Side-chain replacements in an antibody Fv directed at a Streptomyces Fic family toxin

The surface covered by the starting antibody Fv lay on the toxin component of a Streptomyces Fic family toxin-antitoxin system. It comprised an alanine-rich helical face, bordered by charged side chains, and an adjoining loop with backbone available for hydrogen bonding. All structures, and all gains or losses of binding, were computed rather than measured.

Target: MFLQIDVPWLLRIAHAELPGDPEVVDWGPLEAARSRHCYQVMDTPVYDQPHHRAAALLQTLIRLPALEHSNEIFAAAVAAAYLHASGLRVSVSTKEVGDLLEQVAAGQLDFRQTAAVMLEWTL

Starting design: VH: QVQLVQSGAEVKKPGASVKVSCKASGYDFTFYPMHWVRQAPGQGLEWMGYIDPLNGETKYNEKFKGKATMTSDTSASTAYMELSSLRSDDTAVYYCARDQFFNFGTLGYWGQGTTVTVSS VL: DIVMTQSPSTLSASVGDRVTITCKASQSIGKWLAWYQQKPGKAPKLLISDATSLESGVPSRFSGSGSGTEFTLTISSLQPDDFATYFCQQTQQIEPTFGQGTKLEIK

Here is the predicted structure of the unmutated complex.
């Protein structure tokens, strides 16, 4: 079965990876990201691949800011950590990360395009 | 403020073993594999392998299979590399190193090195 | 394994010189190449990732170029602090490999 994460896991990443250890200013987006990534319809996972679930986490956390700052970096860190915890190795340039974050924030990528980029982050 | 602090220099006789430690701080130890790199006196850098503290997965350079054993202790945020059946040509500086964020294999953070000297 | 071959093995230069170190891969590695600087008795220091991306705190006189199989590290105006050994490393594969190193010495 695929890895399922929880809100404590998201907070652990924020604490470990983000400059200044930003405060949570809206808890709803954390639960939205958690709920989305493992969502099922009629007992069938909507996101049935690690890179799909990473994309769901990333997109939700970019579009629904939970932290006082660094929400885009947070989303990237969560996605990368999810891929790693799913047994994949992440290798992507700082520029490519920035490009993706900008495109998702601007609404330039649909979900499937975002997920395809998540797969390209892996070795 | 990522820091990797290695154990001190070791002098060993042939046939002995040695266990080098690498204590990590400034990040979540389970989020990154820990790599080990060897540098023999006056020589270049040789990648030895990695351990992933999250799941205990290891990957070894074929040259070091059977020679090196990599382990980790998550509660201590410490990686270990044990060298067995030491020979004089195992004399080298051994580094632990962590990946740069998002960039597996690109070693952004290094320990200070541990000199292992094997002499009869 | 991907073999990384650096040239030259040793380079003598003076302060203010422009120096170039070349790294060749035995097969295409795209942009996945890193450069390291190592001074005697010290751990290597990452200078450049992804062939061209300068790491934070690295002086702008350092630059990287290339893709595929041939890569270049350039120091535009050599400073006293730059005398060291330089290594390239491919990061395309899970098993990374290093070049043999280039020792940059004062002339």
């Amino acid at each position: 079965m695929f890895l399922q994460i929880d809100v404590p896991w998201l907070l652990r990443i924020a604490h470990a990876e983000l400059p200044g250890d930003p405060e949570v200013v809206d808890w709803g987006p954390l639960e939205a990201a958690r709920s989305r990534h493992c969502y099922q319809v009629m007992d069938t996972p909507v996101y049935d691949q690690p890179h799909h679930r990473a994309a769901a986490l990333l997109q939700t956390l970019i579009r629904l800011p939970a932290l006082e700052h660094s929400n885009e970096i947070f989303a990237a860190a969560v996605a990368a950590a999810y891929l790693h915890a799913s047994g994949l190795r992440v290798s992507v340039s700082t520029k490519e990360v920035g490009d993706l974050l900008e495109q998702v924030a601007a609404g330039q990528l649909d979900f499937r395009q975002t997920a395809a980029v998540m797969l390209e982050w892996t070795l | 403020q990522v820091q990797l602090v290695q154990s001190g220099a070791e002098v060993k006789k042939p046939g002995a073993s040695v266990k080098v430690s690498c204590k990590a701080s400034g990040y979540d130890f389970t989020f990154y594999p820990m790599h080990w790199v060897r540098q023999a006196p006056g020589q270049g850098l040789e990648w030895m392998g990695y351990i992933d503290p999250l799941n205990g997965e290891t990957k070894y350079n074929e040259k070091f299979k059977g020679k090196a054993t990599m382990t980790s202790d998550t509660s201590a945020s410490t990686a270990y590399m044990e060298l067995s059946s030491l020979r004089s040509d195992d004399t080298a500086v051994y580094y632990c190193a962590r990946d740069q964020f998002f960039n597996f294999g690109t070693l952004g953070y290094w320990g200070q090195g541990t000199t292992v000297t094997v002499s009869s | 394994d991907i073999v990384m071959t650096q040239s030259p093995s040793t380079l003598s230069a003076s302060v203010g010189d422009r120096v170039t170190i070349t790294c060749k891969a035995s097969q295409s590695i795209g942009k996945w190449l890193a450069w390291y600087q190592q001074k005697p008795g010290k751990a290597p220091k990452l200078l450049i990732s992804d062939a061209t991306s300068l790491e934070s705190g690295v002086p702008s006189r350092f630059s990287g170029s290339g893709s595929g199989t041939e890569f270049t590290l350039t120091i535009s105006s050599l400073q006293p602090d730059d005398f060291a050994t330089y290594f390239c490393q491919q990061t395309q594969q899970i098993e990374p490999t290093f070049g043999q190193g280039t020792k940059l010495e004062i002339k």

Binder residues carry the prefix HC (heavy chain) or LC (light chain), and residues without a prefix belong to the target. Numbering is sequential along each chain and follows no antibody scheme. Each variant was made from and compared with the reference, meaning the best design up to that point.

1. HC P33L + HC F102R altered CDR-H1 and CDR-H3. HC P33 had grazed H84 and R89, while HC F102 had rested against A76, A80, V92, V97 and W121 and paired its backbone with that of V92. After these replacements, the binder was predicted to bind far more loosely, and no reliable complex emerged. A charge in the nonpolar pocket around HC F102 was a plausible cause, although the proline replacement may have contributed.

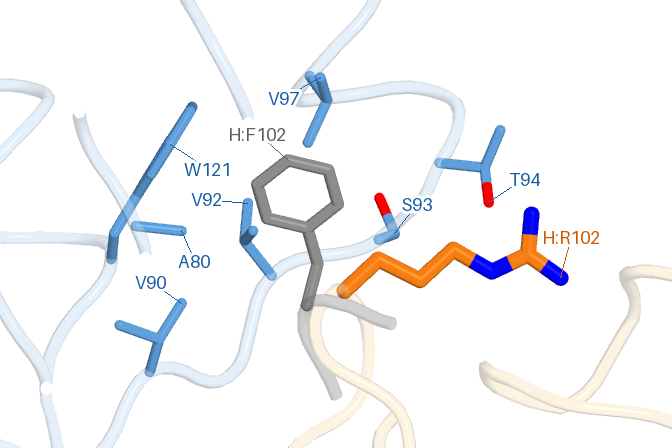
HC F102R laid onto the reference pose near A80, V92, V97 and W121, with the old side chain gray, the new one orange and target residues blue. Dashes in these pictures mark polar contacts in a single prediction; the description keeps to bonds found in a majority of the models.

2. In HC T30R + HC D52N + HC F104M, the original threonine had lightly touched R12 and H84. HC D52 had formed a salt bridge with R89 and a hydrogen bond to H84, and HC F104 had lain against R89 and L123, its backbone bonded to that of V90. Predicted engagement fell far below the reference, with no dependable pose. Removing an acid beside R89 while adding an arginine may have upset the charge balance.

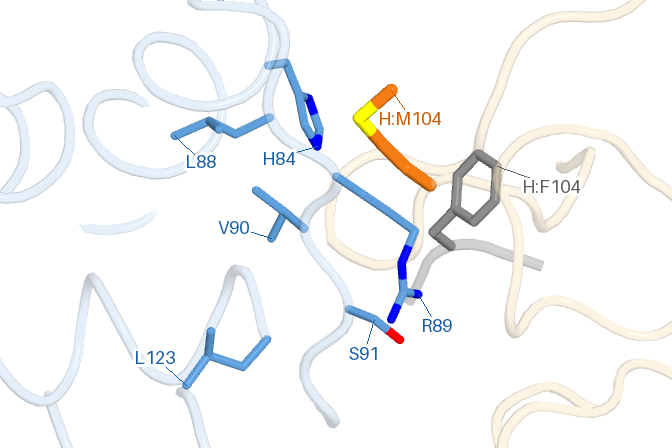
HC F104M beside R89, V90, S91 and L123.

3. HC F31E + HC N103F + HC F104N replaced the ring contacting R12, I13 and A16, the amide hydrogen-bonded to S91, and the ring against R89 and L123. Modelled binding was severely impaired, and the Fv could not be placed with confidence. Exchanging two aromatic contacts for polar groups may have cost too much nonpolar packing.

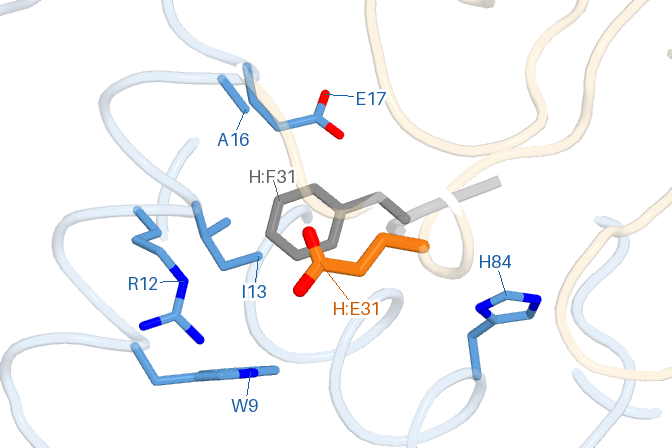
HC F31E near R12, I13, A16 and E17.

4. HC D28P + HC F31L changed the CDR-H1 aspartate paired with R12 and the phenylalanine resting on R12, I13 and A16. The resulting binder was expected to bind far more loosely, so the starting design remained the reference. Without a trustworthy pose, contacts could not explain the loss or assign it to either replacement.

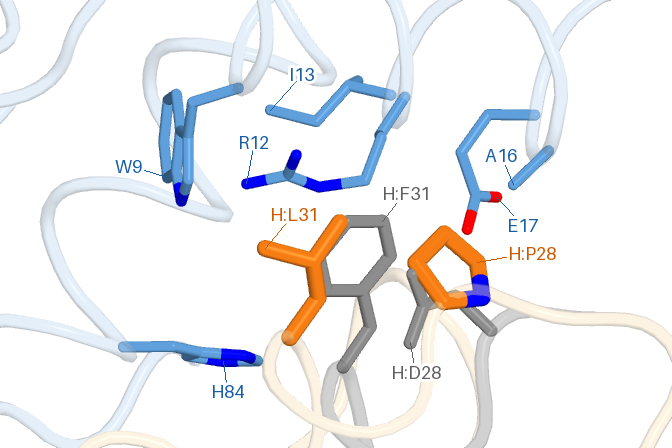
HC D28P + HC F31L near W9, R12, I13 and A16.

5. HC Y32L + HC F101I put aliphatic side chains in place of a tyrosine that had touched and hydrogen-bonded to E17 and a phenylalanine that had contacted A77. Predicted engagement improved, and this variant became the reference. HC L32 lay against H84, HC I101 reached E17, A77 and A81, and HC R98 gained a salt bridge with E17. HC F102 added A77, while HC F31 traded A16 for W9. The smaller branched side chains probably fitted the alanine-rich face more closely and left E17 accessible to the arginine.

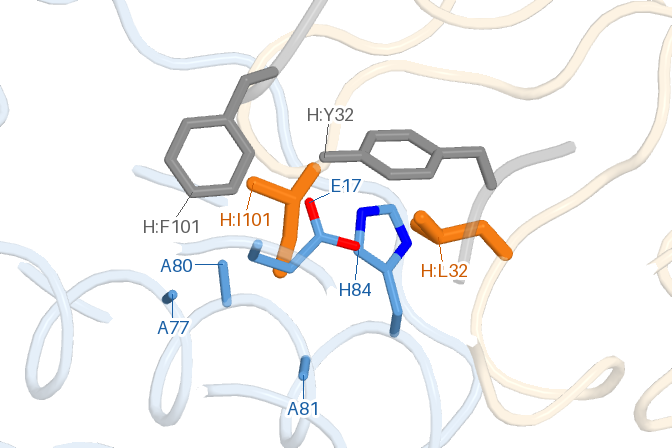
HC Y32L + HC F101I with E17, A77, A81 and H84.

6. HC Y27W + HC F104R replaced a tyrosine that had brushed A16 and the phenylalanine that had lain on R89 with a backbone bond to V90. Computed binding was impaired, and the reference was kept. HC W27 still only brushed A16, whereas HC R104 placed its positive charge against R89. Contacts appeared with H15, A16 and A81, but the salt bridges from HC D28 to R12 and HC E57 to R89 were lost, as was the contact of HC L54 with A85. Repulsion at such close range may have shifted the Fv.

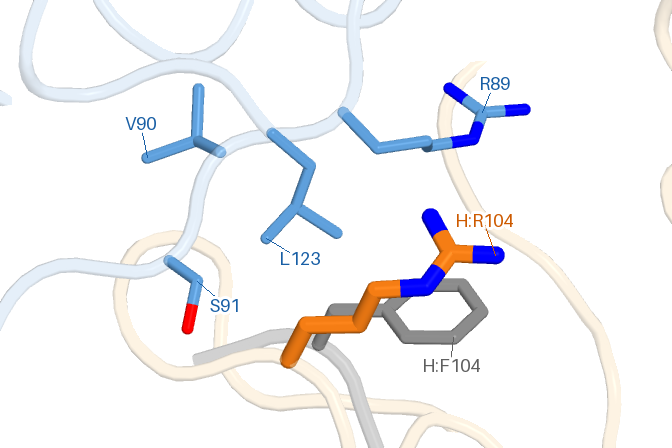
HC F104R beside R89, V90, S91 and L123.

7. HC F31L + HC D52N + HC F104P altered a ring contacting W9 and I13, an acid paired with R89, and the residue engaging R89 and the V90 backbone. Afterwards the binder was predicted to bind far more loosely, and its placement was uncertain. Loss of the acid was a reasonable suspect, being shared with variant 2, but neither variant isolated it.

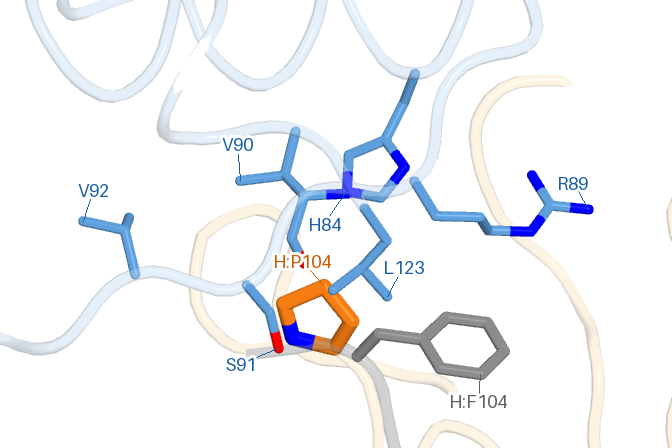
HC F104P laid onto the reference pose near R89, V90 and S91.

8. HC R98Y + LC K31R + LC D50S involved both chains. HC R98 had paired with E17, LC K31 had touched S93 and paired with E96, and LC D50 had touched S93 and hydrogen-bonded to the T94 backbone. Modelled engagement was greatly reduced, with no credible pose. Because LC K31R conserved its charge, the loss of charged groups at the other two positions seemed the likelier cause.

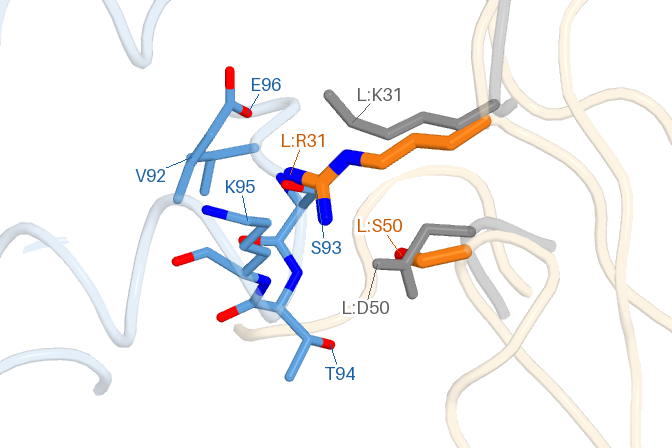
LC K31R + LC D50S laid onto the reference pose near S93, T94 and E96.

9. HC F31L + HC F104K replaced the ring on W9 and I13 and the phenylalanine that had contacted R89 and bonded to the V90 backbone. Predicted binding was improved, and both replacements entered the reference. HC L31 settled against A81, H84 and A85 and hydrogen-bonded through its backbone to R89, while HC K104 only skimmed R89, V90 and S91. HC P33 gained contact with R89, HC I101 with A80 and LC S53 with T94, although HC L54 left A85 and HC E57 lost its salt bridge to R89. Reseating of CDR-H1 may have driven the gain, and the lysine apparently avoided the close repulsion seen with arginine. The earlier losses involving HC F31L thus seemed to depend on the surrounding residues.

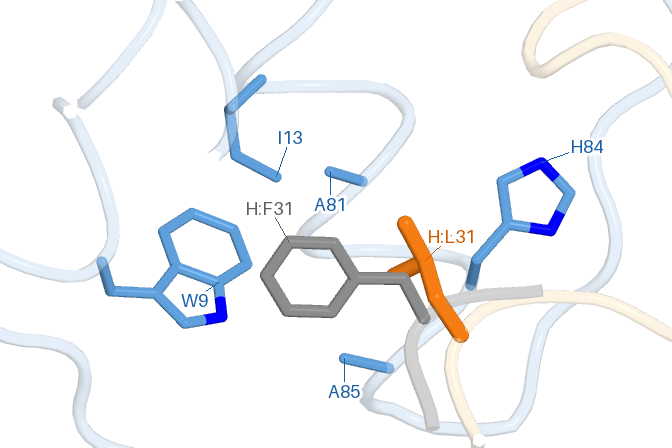
HC F31L with W9, I13, A81, H84 and A85.

10. HC D28L + HC L32E replaced an aspartate that had hydrogen-bonded to W9 and paired with R12, along with the leucine on H84. With these changes, the binder was expected to bind far more loosely. HC L28 lay against R12, but HC E32 scarcely reached H84. HC L31 and HC P33 lost their R89 interactions and, like HC D52, made new ones with H84, and HC L31 also left A85. Glutamate was probably a poor substitute for nonpolar packing on H84, although the lost R12 salt bridge may also have mattered.

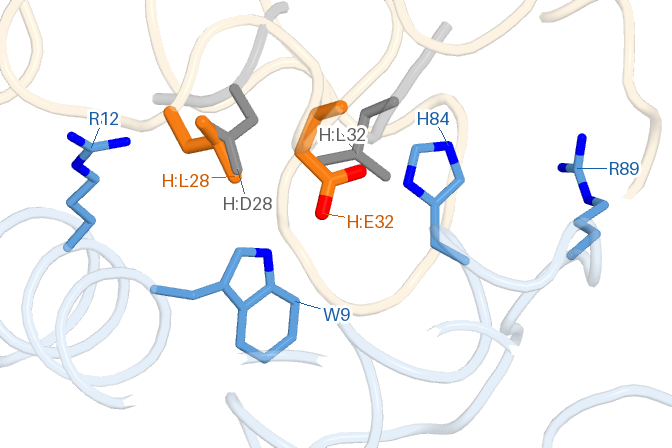
HC D28L + HC L32E with W9, R12, H84 and R89.

11. HC Y109M + LC S53F changed a tyrosine at the fringe of A16 and E17 and a serine that had touched and hydrogen-bonded to T94. Computed engagement dropped far below the reference. HC M109 made no persistent contact, and LC F53 touched T94 without the hydrogen bond. HC L32 and HC I101 lost interactions with H84, and the backbone bond of HC L31 moved from R89 to H84. New contacts from HC V2 to A16 and HC N103 to T94 evidently did not compensate. Changes at the rim may have disturbed the central packing.

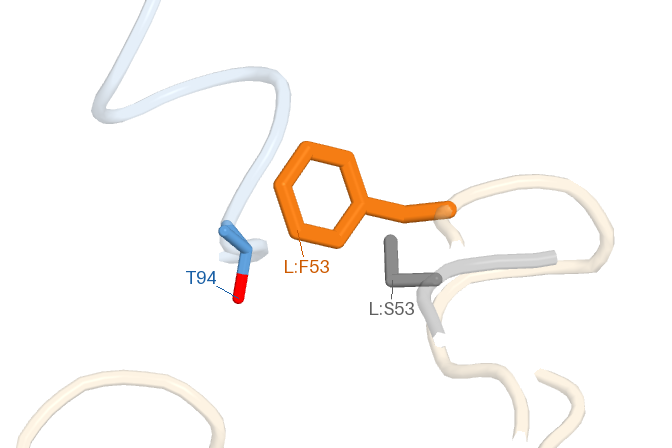
LC S53F beside T94.

12. HC R98Y + HC I101K replaced the salt-bridge partner of E17 and the isoleucine that had contacted E17, A80 and A81, with a backbone bond to H84. Predicted binding was severely impaired, and no reliable pose was found. The variant presumably suffered from losing the arginine, from placing a charge against the alanines, or from both.

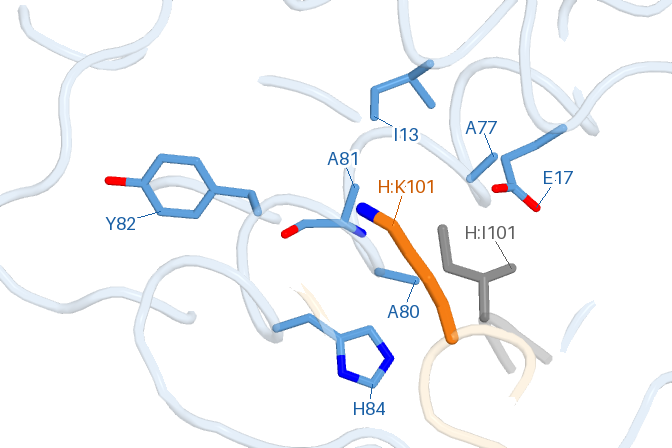
HC I101K laid onto the reference pose near E17, A77, A80, A81 and H84.

13. HC L31Y + HC L32D exchanged adjacent leucines, the first of which had rested on A81, H84 and A85 and the second on H84. After the exchange, modelled binding was far looser and the complex was ill defined. A bulky ring may have crowded the helix, and an acid at HC position 32 again accompanied a large loss.

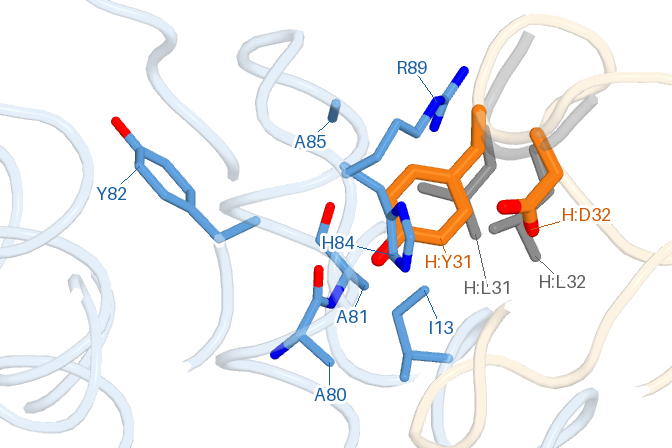
HC L31Y + HC L32D laid onto the reference pose near A81, H84, A85 and R89.

14. HC P33W + HC I101H + HC F102M altered the proline on R89, the isoleucine on E17, A80 and A81, and the phenylalanine among A76, A77, A80, V92, V97 and W121. Predicted engagement was much reduced, and the Fv found no convincing placement. Reshaping these closely fitted nonpolar residues together probably spoiled the fit, but their separate effects were unresolved.

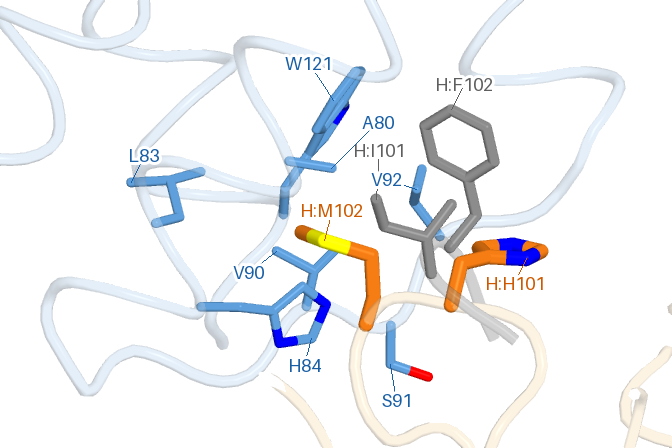
HC I101H + HC F102M laid onto the reference pose near A80, H84, V92 and W121.

15. HC P33W + HC R98H replaced the proline touching R89 and the arginine paired with E17. Computed binding was greatly impaired, without a dependable pose, and variant 9 remained the reference. Tryptophan may have been too large for the proline's site, while the shorter, mostly neutral histidine was unlikely to sustain the salt bridge.

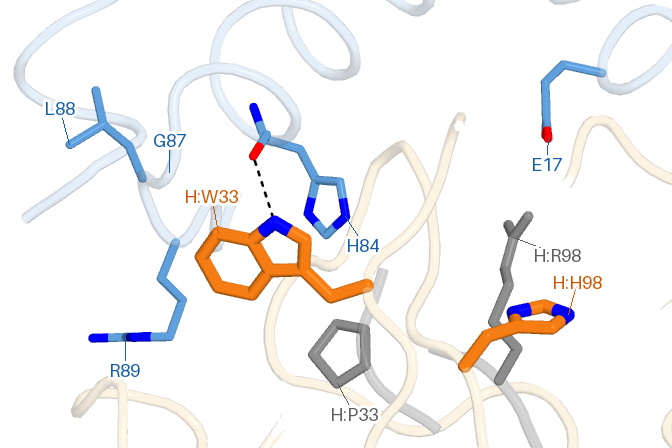
HC P33W + HC R98H with E17, H84 and R89.

16. HC D28P + HC N103L changed the aspartate bonded to W9 and R12 and an asparagine in marginal contact with V90, V92 and S93. The binder was then predicted to bind more tightly, and it became the reference. HC P28 lay against R12 and I13, whereas HC L103 still only skirted the target loop. HC V2 gained contact with A16, and LC W32 lost contact with V92. Proline may have stiffened CDR-H1 while supplying nonpolar packing, though a contribution from the leucine could not be excluded. The R12 salt bridge was dispensable here, and the contrast with variant 4 again pointed to context.

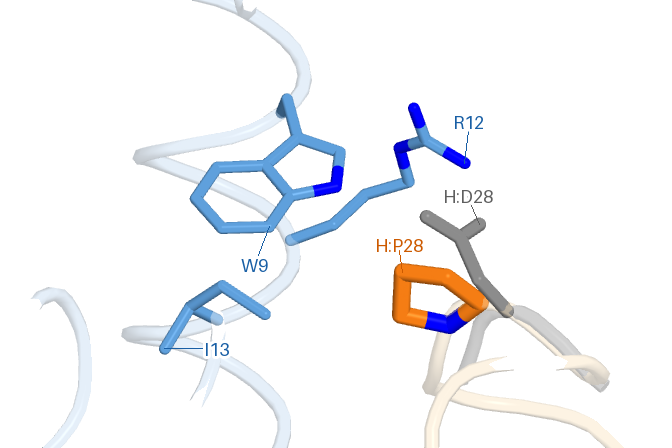
HC D28P beside W9, R12 and I13.

17. HC Q100H + HC K104P + HC G105Y altered CDR-H3, where the lysine had grazed V90 and S91 and the other two residues had made no lasting contact. Predicted engagement improved, and all three replacements were carried forward. HC P104 rested on S91, while HC H100 and HC Y105 still lacked stable contacts. HC Y109 gained a hydrogen bond to the A16 backbone, and HC F102 lost contact with A77. The contacts explained the gain only in part, and a better-supported loop conformation was one possibility.

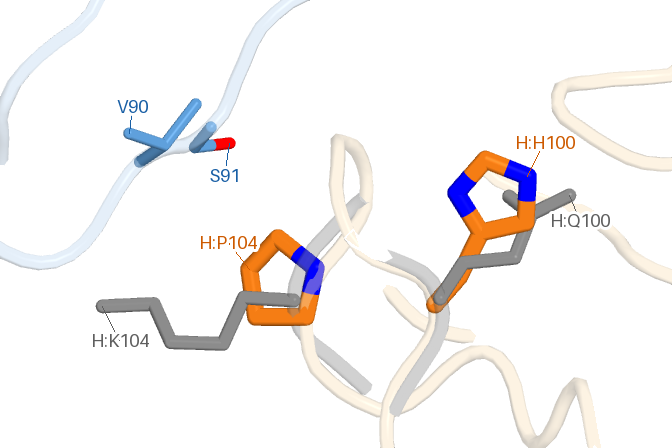
HC Q100H + HC K104P with V90 and S91.

Variant 17 was the best design overall, with a confidently modelled interface and far better predicted binding than the start. It carried HC D28P + HC F31L + HC Y32L + HC Q100H + HC F101I + HC N103L + HC F104P + HC G105Y, with the light chain unchanged.

Final design: VH: QVQLVQSGAEVKKPGASVKVSCKASGYPFTLLPMHWVRQAPGQGLEWMGYIDPLNGETKYNEKFKGKATMTSDTSASTAYMELSSLRSDDTAVYYCARDHIFLPYTLGYWGQGTTVTVSS VL: DIVMTQSPSTLSASVGDRVTITCKASQSIGKWLAWYQQKPGKAPKLLISDATSLESGVPSRFSGSGSGTEFTLTISSLQPDDFATYFCQQTQQIEPTFGQGTKLEIK

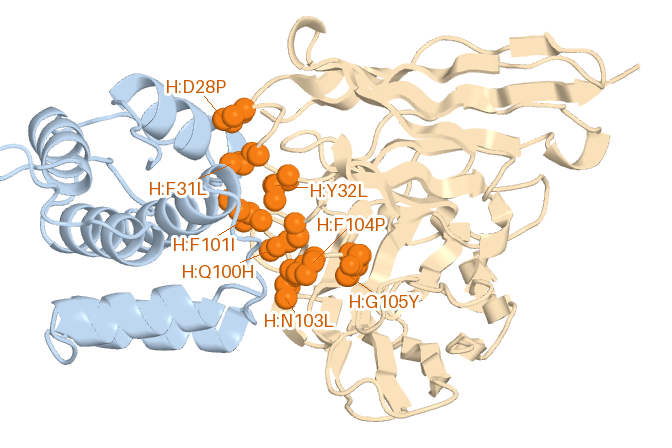
The whole final complex, with the target pale blue, the binder pale orange and side chains that differ from the start as orange spheres.

The predictions favored a closely fitted nonpolar center. HC F102 filled the pocket formed by A76, A80, V92, V97 and W121 and paired with the V92 backbone. Branched aliphatic residues at HC positions 31, 32 and 101 covered the alanine-rich helix and H84. Prolines at HC positions 28, 33 and 104 gave compact contacts with R12 and I13, R89, and S91, respectively. Around this center, the favored designs kept an acid at HC position 52 for R89, an arginine at HC position 98 for E17, and small hydrogen-bonding side chains at LC positions 50 and 53 for T94.

The predictions disfavored variants with acids at HC positions 31 or 32, bases at HC positions 101 or 102, larger residues at HC position 33 or LC position 53, an arginine pressed against R89, or loss of HC D52 or HC R98. These preferences were inferred from combined replacements. HC F31L, HC D28P and proline at HC position 104 each appeared in both a predicted loss and a predicted gain, so their value was best judged together with the rest of the binding loops.